Recognition of an anti-sigma factor antagonist by a nanobody

The target was an anti-sigma factor antagonist from the Bacteroidota/Chlorobiota group: MYFTINAEDNKYFIMCEGSLNAASVEEFRNTVEPFINEFRAPIVIDLDKVDYVSSAGIRAFLLLFRAAMAKAPQTGLHFMDMVTLANISPQVQQILDISGLSDSLKQWNEERNPQG

The starting binder was a nanobody of 125 residues: EVQLLESGGGLVQPGGSLRLSCAASGRSFSRLNVGWFRQAPGKGREFVATIRASLGATYYGDSVKGRFTISRDNSKNTAYLQMNSLRAEDTAVYYCAAGLDVNVPVDDEETYMYWGQGTQVTVSS

Predicted starting complex, target first:
């Protein structure tokens, strides 16, 4: 995978390109998790050029959100405000829906901001 | 946030039975996989059983299959582990754990987001 990192508007934009699978997941985690563990600003994971996510990739997203949950008390932010997945292609969106991750993210957003 | 509280541990003779309970606080219990892991003294944590949120499918570690039964009651926000035909090697601290119902292996402890404090089970004559 390739990564391009830009800082803009008090956020880090991490553009990912390629396939997130068993062969690339270690590189993804090593690139992205330090931004959470040494948190300075929210991160946006730009998936526009990601064409596939395997079950290993789903696990990598779970571990990223778990890291954000662990760090959140020190940041004053909810963990869902620390990490955003953006520009998800229709093909990857179907994978997230089938995996159950989309429903889990939706539930976490609802718990963050319960509509009374 | 989900908080898990185990109960039902104790001392039992070989061949006996125990039922562990895992009570959850939180509105998302019905959407979570709930599982049990155990840790014997001087050993790593071992997968025991999981029940998925979707369809209620059950999974068991090889060492407990046929003797243990996992179940859940979403109306009570509680999961249960019925342990029959207990053996000395079942002696351990049993931890309740909950994770998102996503496409990851159910025996991968790192994917479980919420953990209880553990309850001791001792099988001794």
């Amino acid at each position: 995978m390739y990564f391009t990192i830009n800082a803009e508007d008090n956020k880090y934009f991490i553009m990912c390109e390629g396939s997130l699978n068993a062969a690339s997941v270690e590189e993804f985690r090593n690139t992205v998790e330090p931004f959470i563990n040494e948190f300075r600003a929210p991160i946006v994971i730009d998936l526009d050029k990601v064409d596939y996510v395997s079950s290993a990739g789903i696990r990598a997203f779970l571990l990223l959100f778990r890291a954000a949950m662990a760090k959140a008390p020190q940041t004053g932010l909810h963990f869902m405000d620390m990490v955003t997945l953006a520009n998800i292609s229709p093909q990857v969106q179907q994978i997230l829906d089938i995996s159950g991750l989309s429903d889990s993210l939706k539930q976490w957003n609802e718990e963050r901001n319960p509509q009374g | 946030e989900v908080q898990l509280l185990e109960s039902g541990g104790g001392l039992v003779q070989p061949g006996g039975s125990l039922r562990l309970s895992c009570a959850a606080s939180g509105r998302s219990f019905s959407r979570l996989n709930v599982g049990w892991f155990r840790q014997a003294p001087g050993k790593g944590r071992e997968f025991v059983a999981t029940i998925r949120a979707s369809l209620g499918a059950t999974y068991y570690g090889d060492s407990v299959k046929g003797r243990f039964t996992i179940s859940r009651d979403n109306s009570k926000n509680t999961a249960y582990l019925q342990m029959n035909s207990l053996r000395a090697e079942d002696t351990a601290v049993y931890y309740c754990a909950a994770g998102l119902d996503v496409n990851v292996p159910v025996d991968d402890e790192e994917t479980y987001m919420y953990w209880g404090q553990g309850t001791q089970v001792t099988v001794s004559s």

The site was largely helical. It offered nonpolar side chains, including target L62, M69, L101 and W108, alongside the positively charged R59 and R66. The binder engaged it mainly through CDR3, its third complementarity-determining loop. Binder L100, V102, V104, T111, M113 and Y114 supplied the packing, binder D108 and E110 formed salt bridges with target R59, and binder N103 shared a main-chain hydrogen bond with target S99. Residues are numbered sequentially along each chain, not by an antibody convention.

All structures were computed, and each outcome came from comparing predicted interfaces rather than from measurement. Every round began from the current lead, the best design up to that point.

Round 1 combined L100S and V102F. The predicted effect on binding, judged against the starting design, was a large reduction. Binder L100 had rested on target L62, S104 and W108, and binder V102 on target G100 and L101, but the variant could not be placed reliably. Serine may have removed needed nonpolar surface, or phenylalanine may have crowded its neighbours.

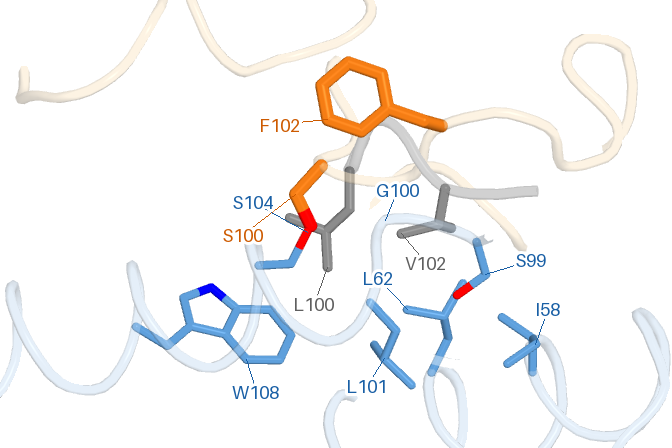
L100S and V102F are overlaid on the earlier pose, with old side chains gray, new ones orange, and target residues including L62, L101 and W108 blue. Here and below, any dashes link polar atoms that lie close in one sampled model; the text goes by what most predictions agree on, which may be fewer bonds.

Carrying S28R and M113D, the round 2 design was predicted to bind far more weakly than the current lead. No dependable pose emerged. Binder S28, in CDR1, had only grazed target Q107 and E111, whereas binder M113 had lain against target R66, M69 and W108. Burying a carboxylate there could be costly, even beside an arginine.

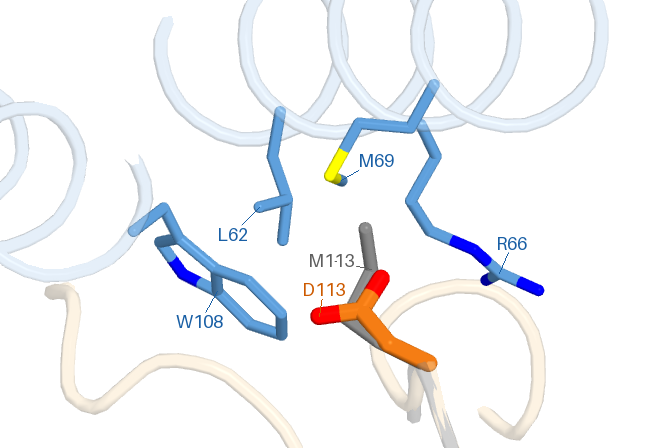
M113D is shown with target L62, R66, M69 and W108.

With R31T and V102M in round 3, the binder was expected to hold the target much more loosely. Binder R31, also in CDR1, had merely brushed target Q107, and methionine lengthened the side chain facing target G100 and L101. The variant's placement was too uncertain to implicate either change.

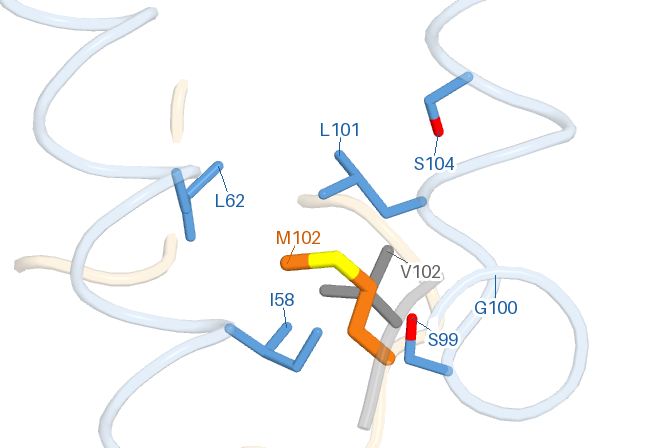
V102M is shown with target S99, G100 and L101.

Round 4 tested V104A alone, and its computed effect was a steep fall in binding. The valine had packed against target R59 and L62, and with alanine no convincing complex was found. Its branched side chain probably supplied packing that a methyl group could not.

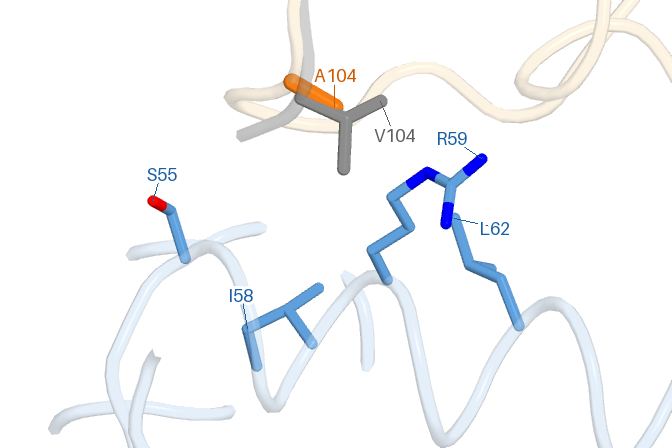
V104A is overlaid on the earlier pose near target I58, R59 and L62.

Bearing V102Q and V104Y, the round 5 design was modelled as a far weaker binder. A polar amide replaced the valine at target G100 and L101, and a large ring replaced the one at target R59 and L62. Either could have been a poor fit, but there was no trustworthy pose to inspect.

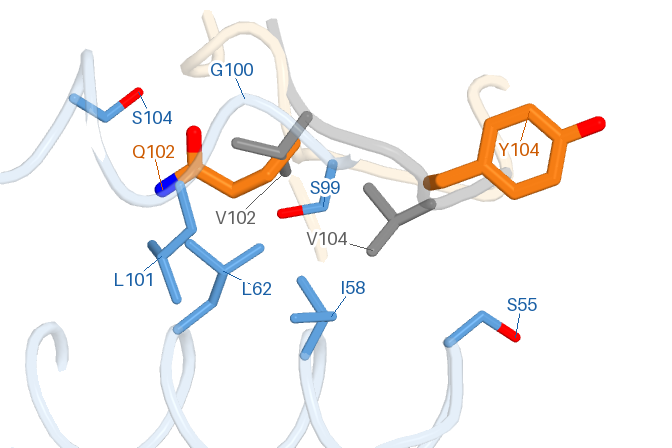
V102Q and V104Y are overlaid on the earlier pose near target I58, L62 and L101.

With L100W in round 6, the binder was predicted to hold the target more tightly, and it became the current lead. Tryptophan kept the leucine's contacts with target L62, S104 and W108 and also reached target F65, M69, F79, L101 and L105. Nearby, binder Y114 took over from M113 in touching target W108. The broad indole apparently filled a hydrophobic pocket that leucine had only partly occupied.

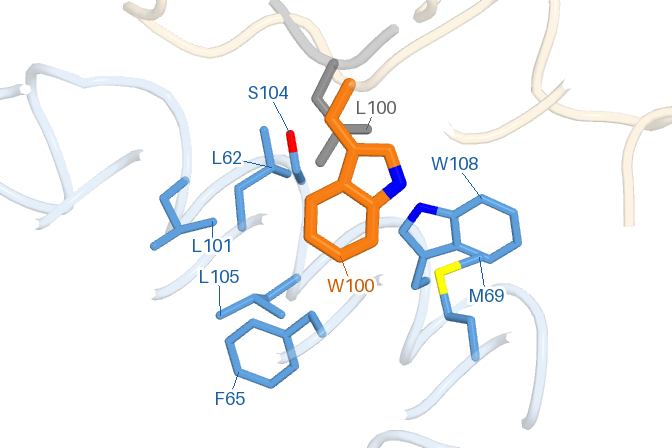
L100W is shown with target L62, F65, M69, L105 and W108.

Round 7 paired R31F with Y112S. Their predicted effect, relative to the current lead, was a large loss of binding. Binder R31 had by now settled against target Q107, while binder Y112 lightly touched target R66. The variant had no reliable pose, and these modest contacts did not explain so large a loss.

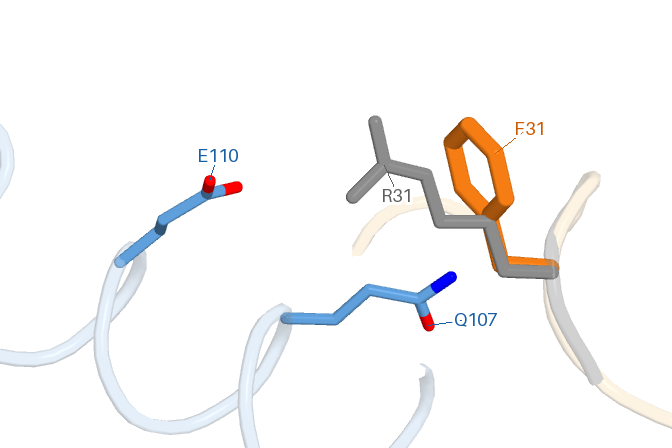
R31F is overlaid on the earlier pose near target Q107 and E110.

Carrying N103D and T111V, the round 8 design was computed to be a stronger binder, and both replacements were kept. Binder D103 retained the packing and main-chain hydrogen bond with target S99, which binder V102 now also touched. Binder V111 stayed on target L62 but left R59. Exchanging a hydroxyl for a methyl may have suited the target leucine, although neither replacement was tested alone.

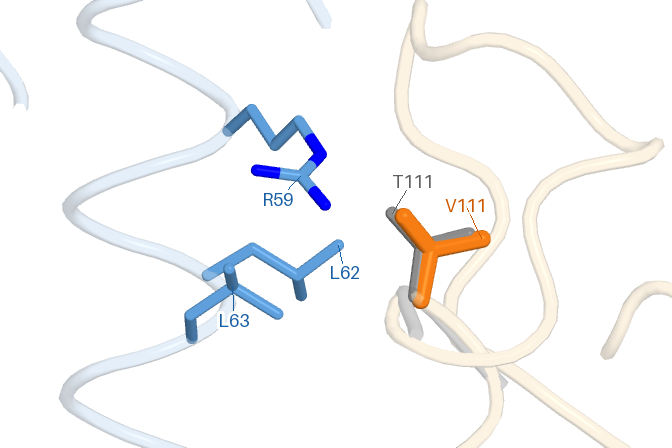
T111V is shown with target R59, L62 and L63.

With E110P and Y114H in round 9, the binder was expected to bind about as well as the current lead, which stayed in place. Proline gave up a salt bridge to target R59 but preserved the backbone hydrogen bond to target R66. Histidine remained on target W108 and lost M69. The bridge from binder E110 thus seemed dispensable, perhaps because binder D108 paired with the same arginine.

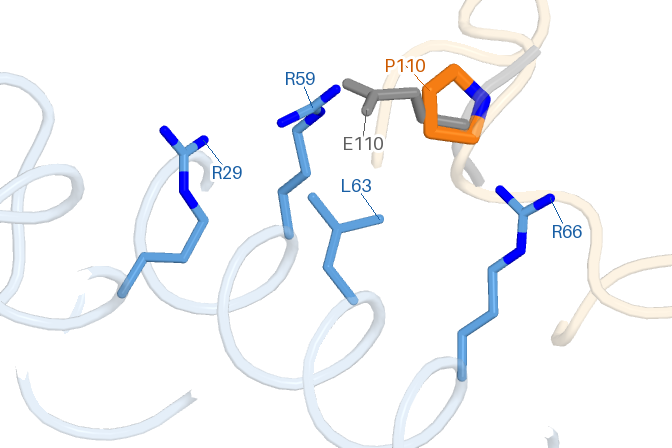
E110P is shown with target R59, L63 and R66.

Round 10 introduced S28R and M113F. The modelled effect on binding was an improvement, and both were carried forward. Where binder S28 had hydrogen-bonded to target E111, arginine formed a salt bridge and packed against target E111 and W108. Phenylalanine covered target L62, R66 and M69 as methionine had, possibly more snugly. Either could have contributed, and the result suggested that M113D had been the liability in round 2.

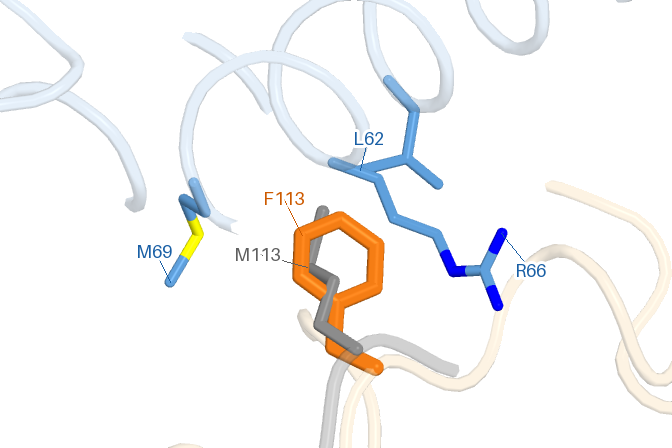
M113F is shown with target L62, R66 and M69.

Bearing R31S and D108W, the round 11 design was predicted to be a much weaker binder. In the current lead, binder R31 formed a salt bridge with target E111, and binder D108 formed one with target R59. Removing both charges plausibly explained why no credible complex emerged.

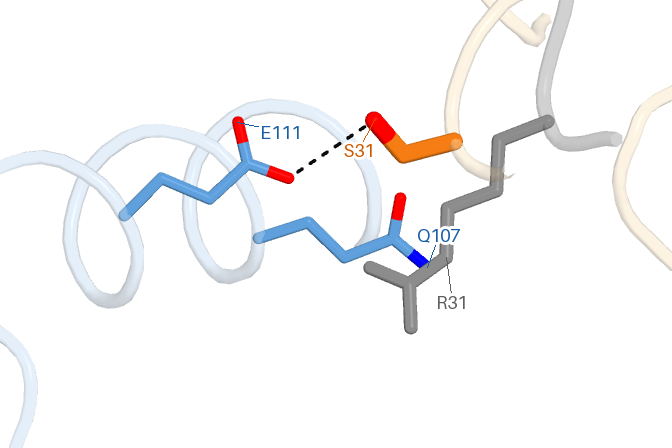
R31S is shown with target Q107 and E111.

With R31M and D101T in round 12, the computed hold on the target was far looser. Methionine still lay against target Q107 but lost the salt bridge to target E111. Threonine, like aspartate, only skimmed target S99, G100 and S104. The missing bridge was the visible difference, though binder D101 might also have supported the loop's shape.

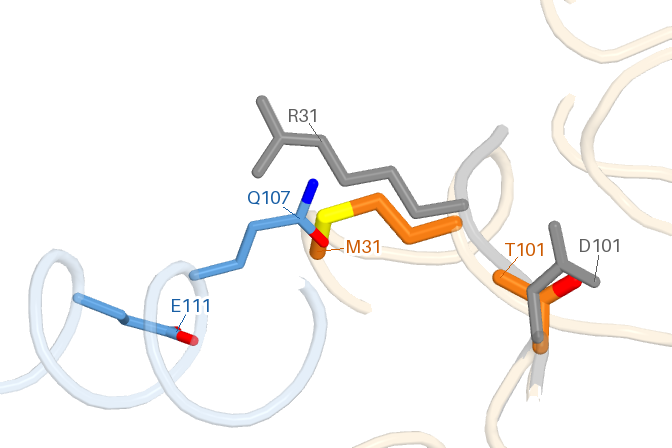
D101T and R31M are shown with target Q107 and E111.

Round 13 combined D101Y and V102T, and the predicted effect was a sharp reduction in binding. Tyrosine added bulk at a position of marginal contact, while threonine put a hydroxyl where valine had met target S99 and L101. Without a secure pose, the cause remained open.

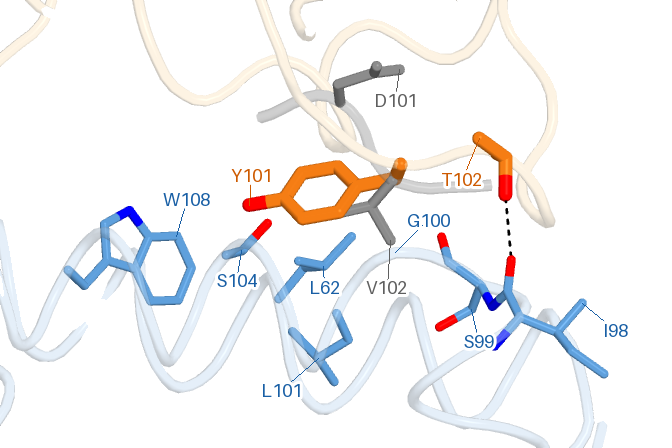
D101Y and V102T are shown with target S99, G100, L101 and S104.

Carrying V102N and D108W, the round 14 design was expected to bind far more weakly. Asparagine left target S99 and L101 for G100, and tryptophan traded the salt bridge for packing against target S55 and R59. The binder shifted, its R28 leaving target W108 and E111 to pair with target E110. Binder W100 gained contact with target Q107, and binder E109 a backbone hydrogen bond to target R66, but these evidently did not compensate.

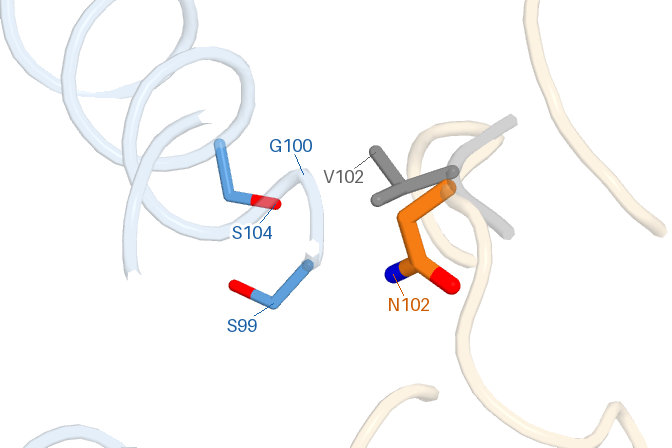
V102N is shown near target S99, G100 and S104, with the old binder overlaid on the new pose.

With R28K and D108Q in round 15, the binder was modelled as holding the target more loosely. Lysine kept the packing on target W108 and E111 without the salt bridge, and glutamine made only a hydrogen bond to target R59. Both positions kept their partners, which suggested that ion pairing itself mattered at one or both.

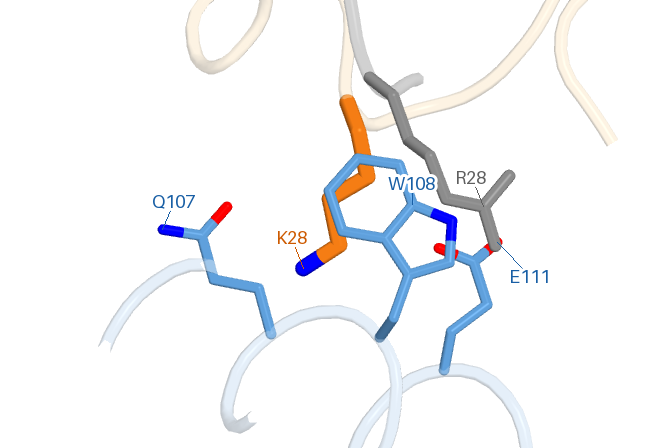
R28K is shown with target Q107, W108 and E111.

Round 16 tested F113L alone. Against the current lead, its predicted effect was a large reduction in binding. Leucine touched target R66 and M69 but no longer reached L62, and binder W100 lost contact with target M69. Hydrophobicity alone seemed insufficient, since both methionine and phenylalanine had been able to reach target L62.

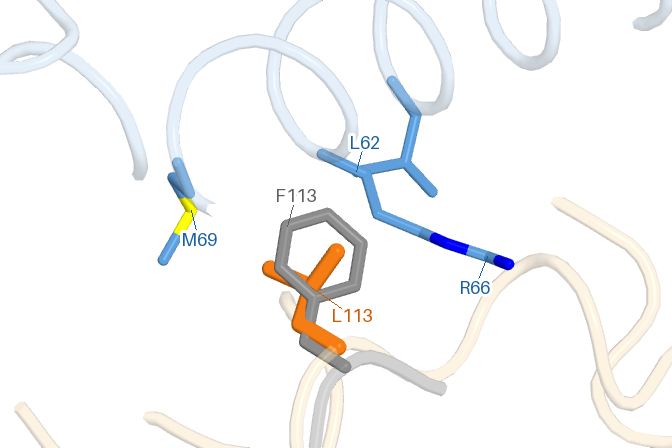
F113L is shown with target L62, R66 and M69.

Bearing R31H and W100I, the round 17 design was computed to be a much weaker binder. Histidine packed against and hydrogen-bonded to target Q107 but made no salt bridge to target E111. Isoleucine reached only target L62, S104 and W108, like the original leucine. Binder F113 spread onto target F65 and W108, while binder R28 lost target W108. The underfilled pocket and the missing bridge were both plausible causes.

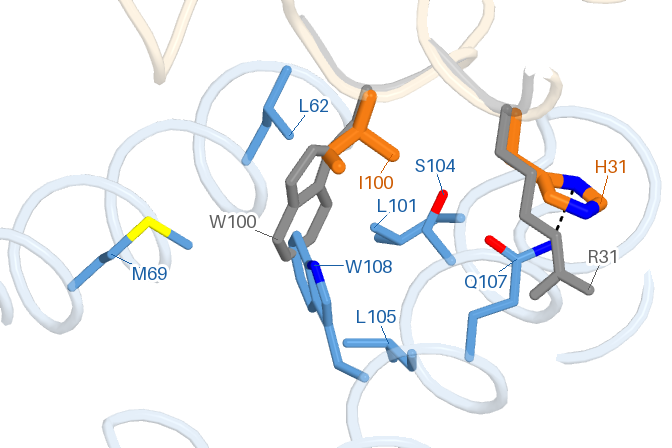
W100I and R31H are shown with target L62, M69, Q107 and W108.

With V104I and F113Y in round 18, the binder was predicted to hold the target far more loosely. Isoleucine kept target L62 but exchanged R59 for S55 and I58. Tyrosine stayed on target R66 and M69, but hydrogen-bonded to the backbone of target L62 instead of packing against that residue. Binder V111 also moved from target L62 to R59. Small additions may therefore have disturbed a close fit around the target leucine.

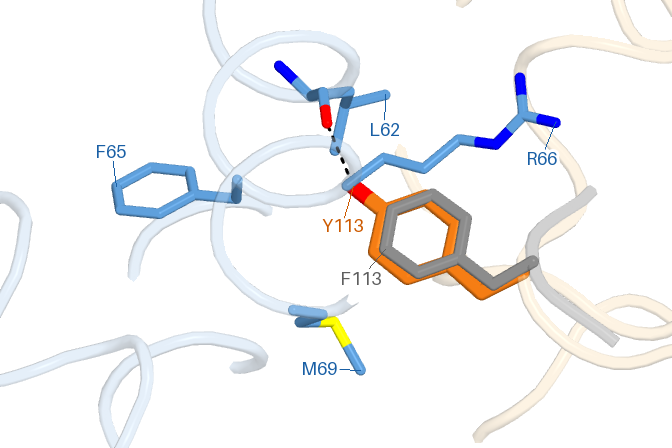
F113Y is shown with target L62, F65, R66 and M69.

The best design overall was the lead from round 10, which carried S28R, W100 in place of L100, N103D, T111V and M113F. It was predicted to bind far better than the starting design, with moderate confidence in the modelled interface.

Its sequence was: EVQLLESGGGLVQPGGSLRLSCAASGRRFSRLNVGWFRQAPGKGREFVATIRASLGATYYGDSVKGRFTISRDNSKNTAYLQMNSLRAEDTAVYYCAAGWDVDVPVDDEEVYFYWGQGTQVTVSS

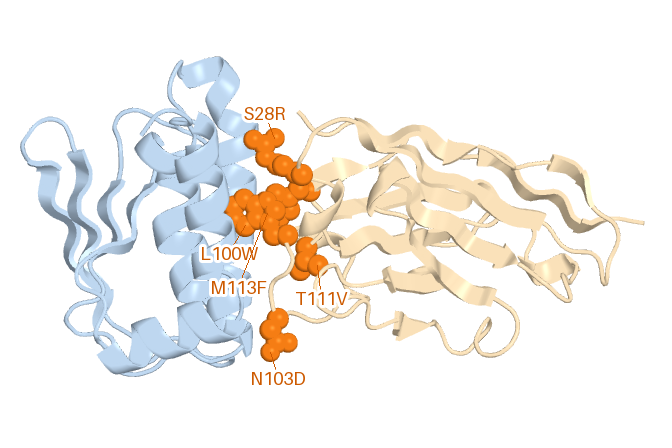
The final complex is shown with the target pale blue, the binder pale orange, and side chains differing from the start as orange spheres.

Taken together, the predictions favoured a closely fitted nonpolar core flanked by complementary charges. The clearest preference was for tryptophan at binder position 100, in the pocket lined by target L62, F65, M69, F79, L105 and W108. Phenylalanine at binder 113 and valine at 104 extended the packing around target L62, joined by valine at 111. Binder V102 and the backbone of D103 held the stretch around target S99. At the margins, the favoured design directed arginines at binder 28 and 31 toward target E111, and aspartate at binder 108 toward target R59. Binder positions 110 and 114 appeared more tolerant.

The predictions argued against shrinking binder 100 or 104, placing leucine or a charge at 113, and giving up the salt bridges from 28, 31 and 108. Every replacement of binder R31 or V102 fared badly, although always alongside another change. Added bulk was best spent on the pocket at binder 100, while the favoured side chains at 102 and 104 remained compact and nonpolar.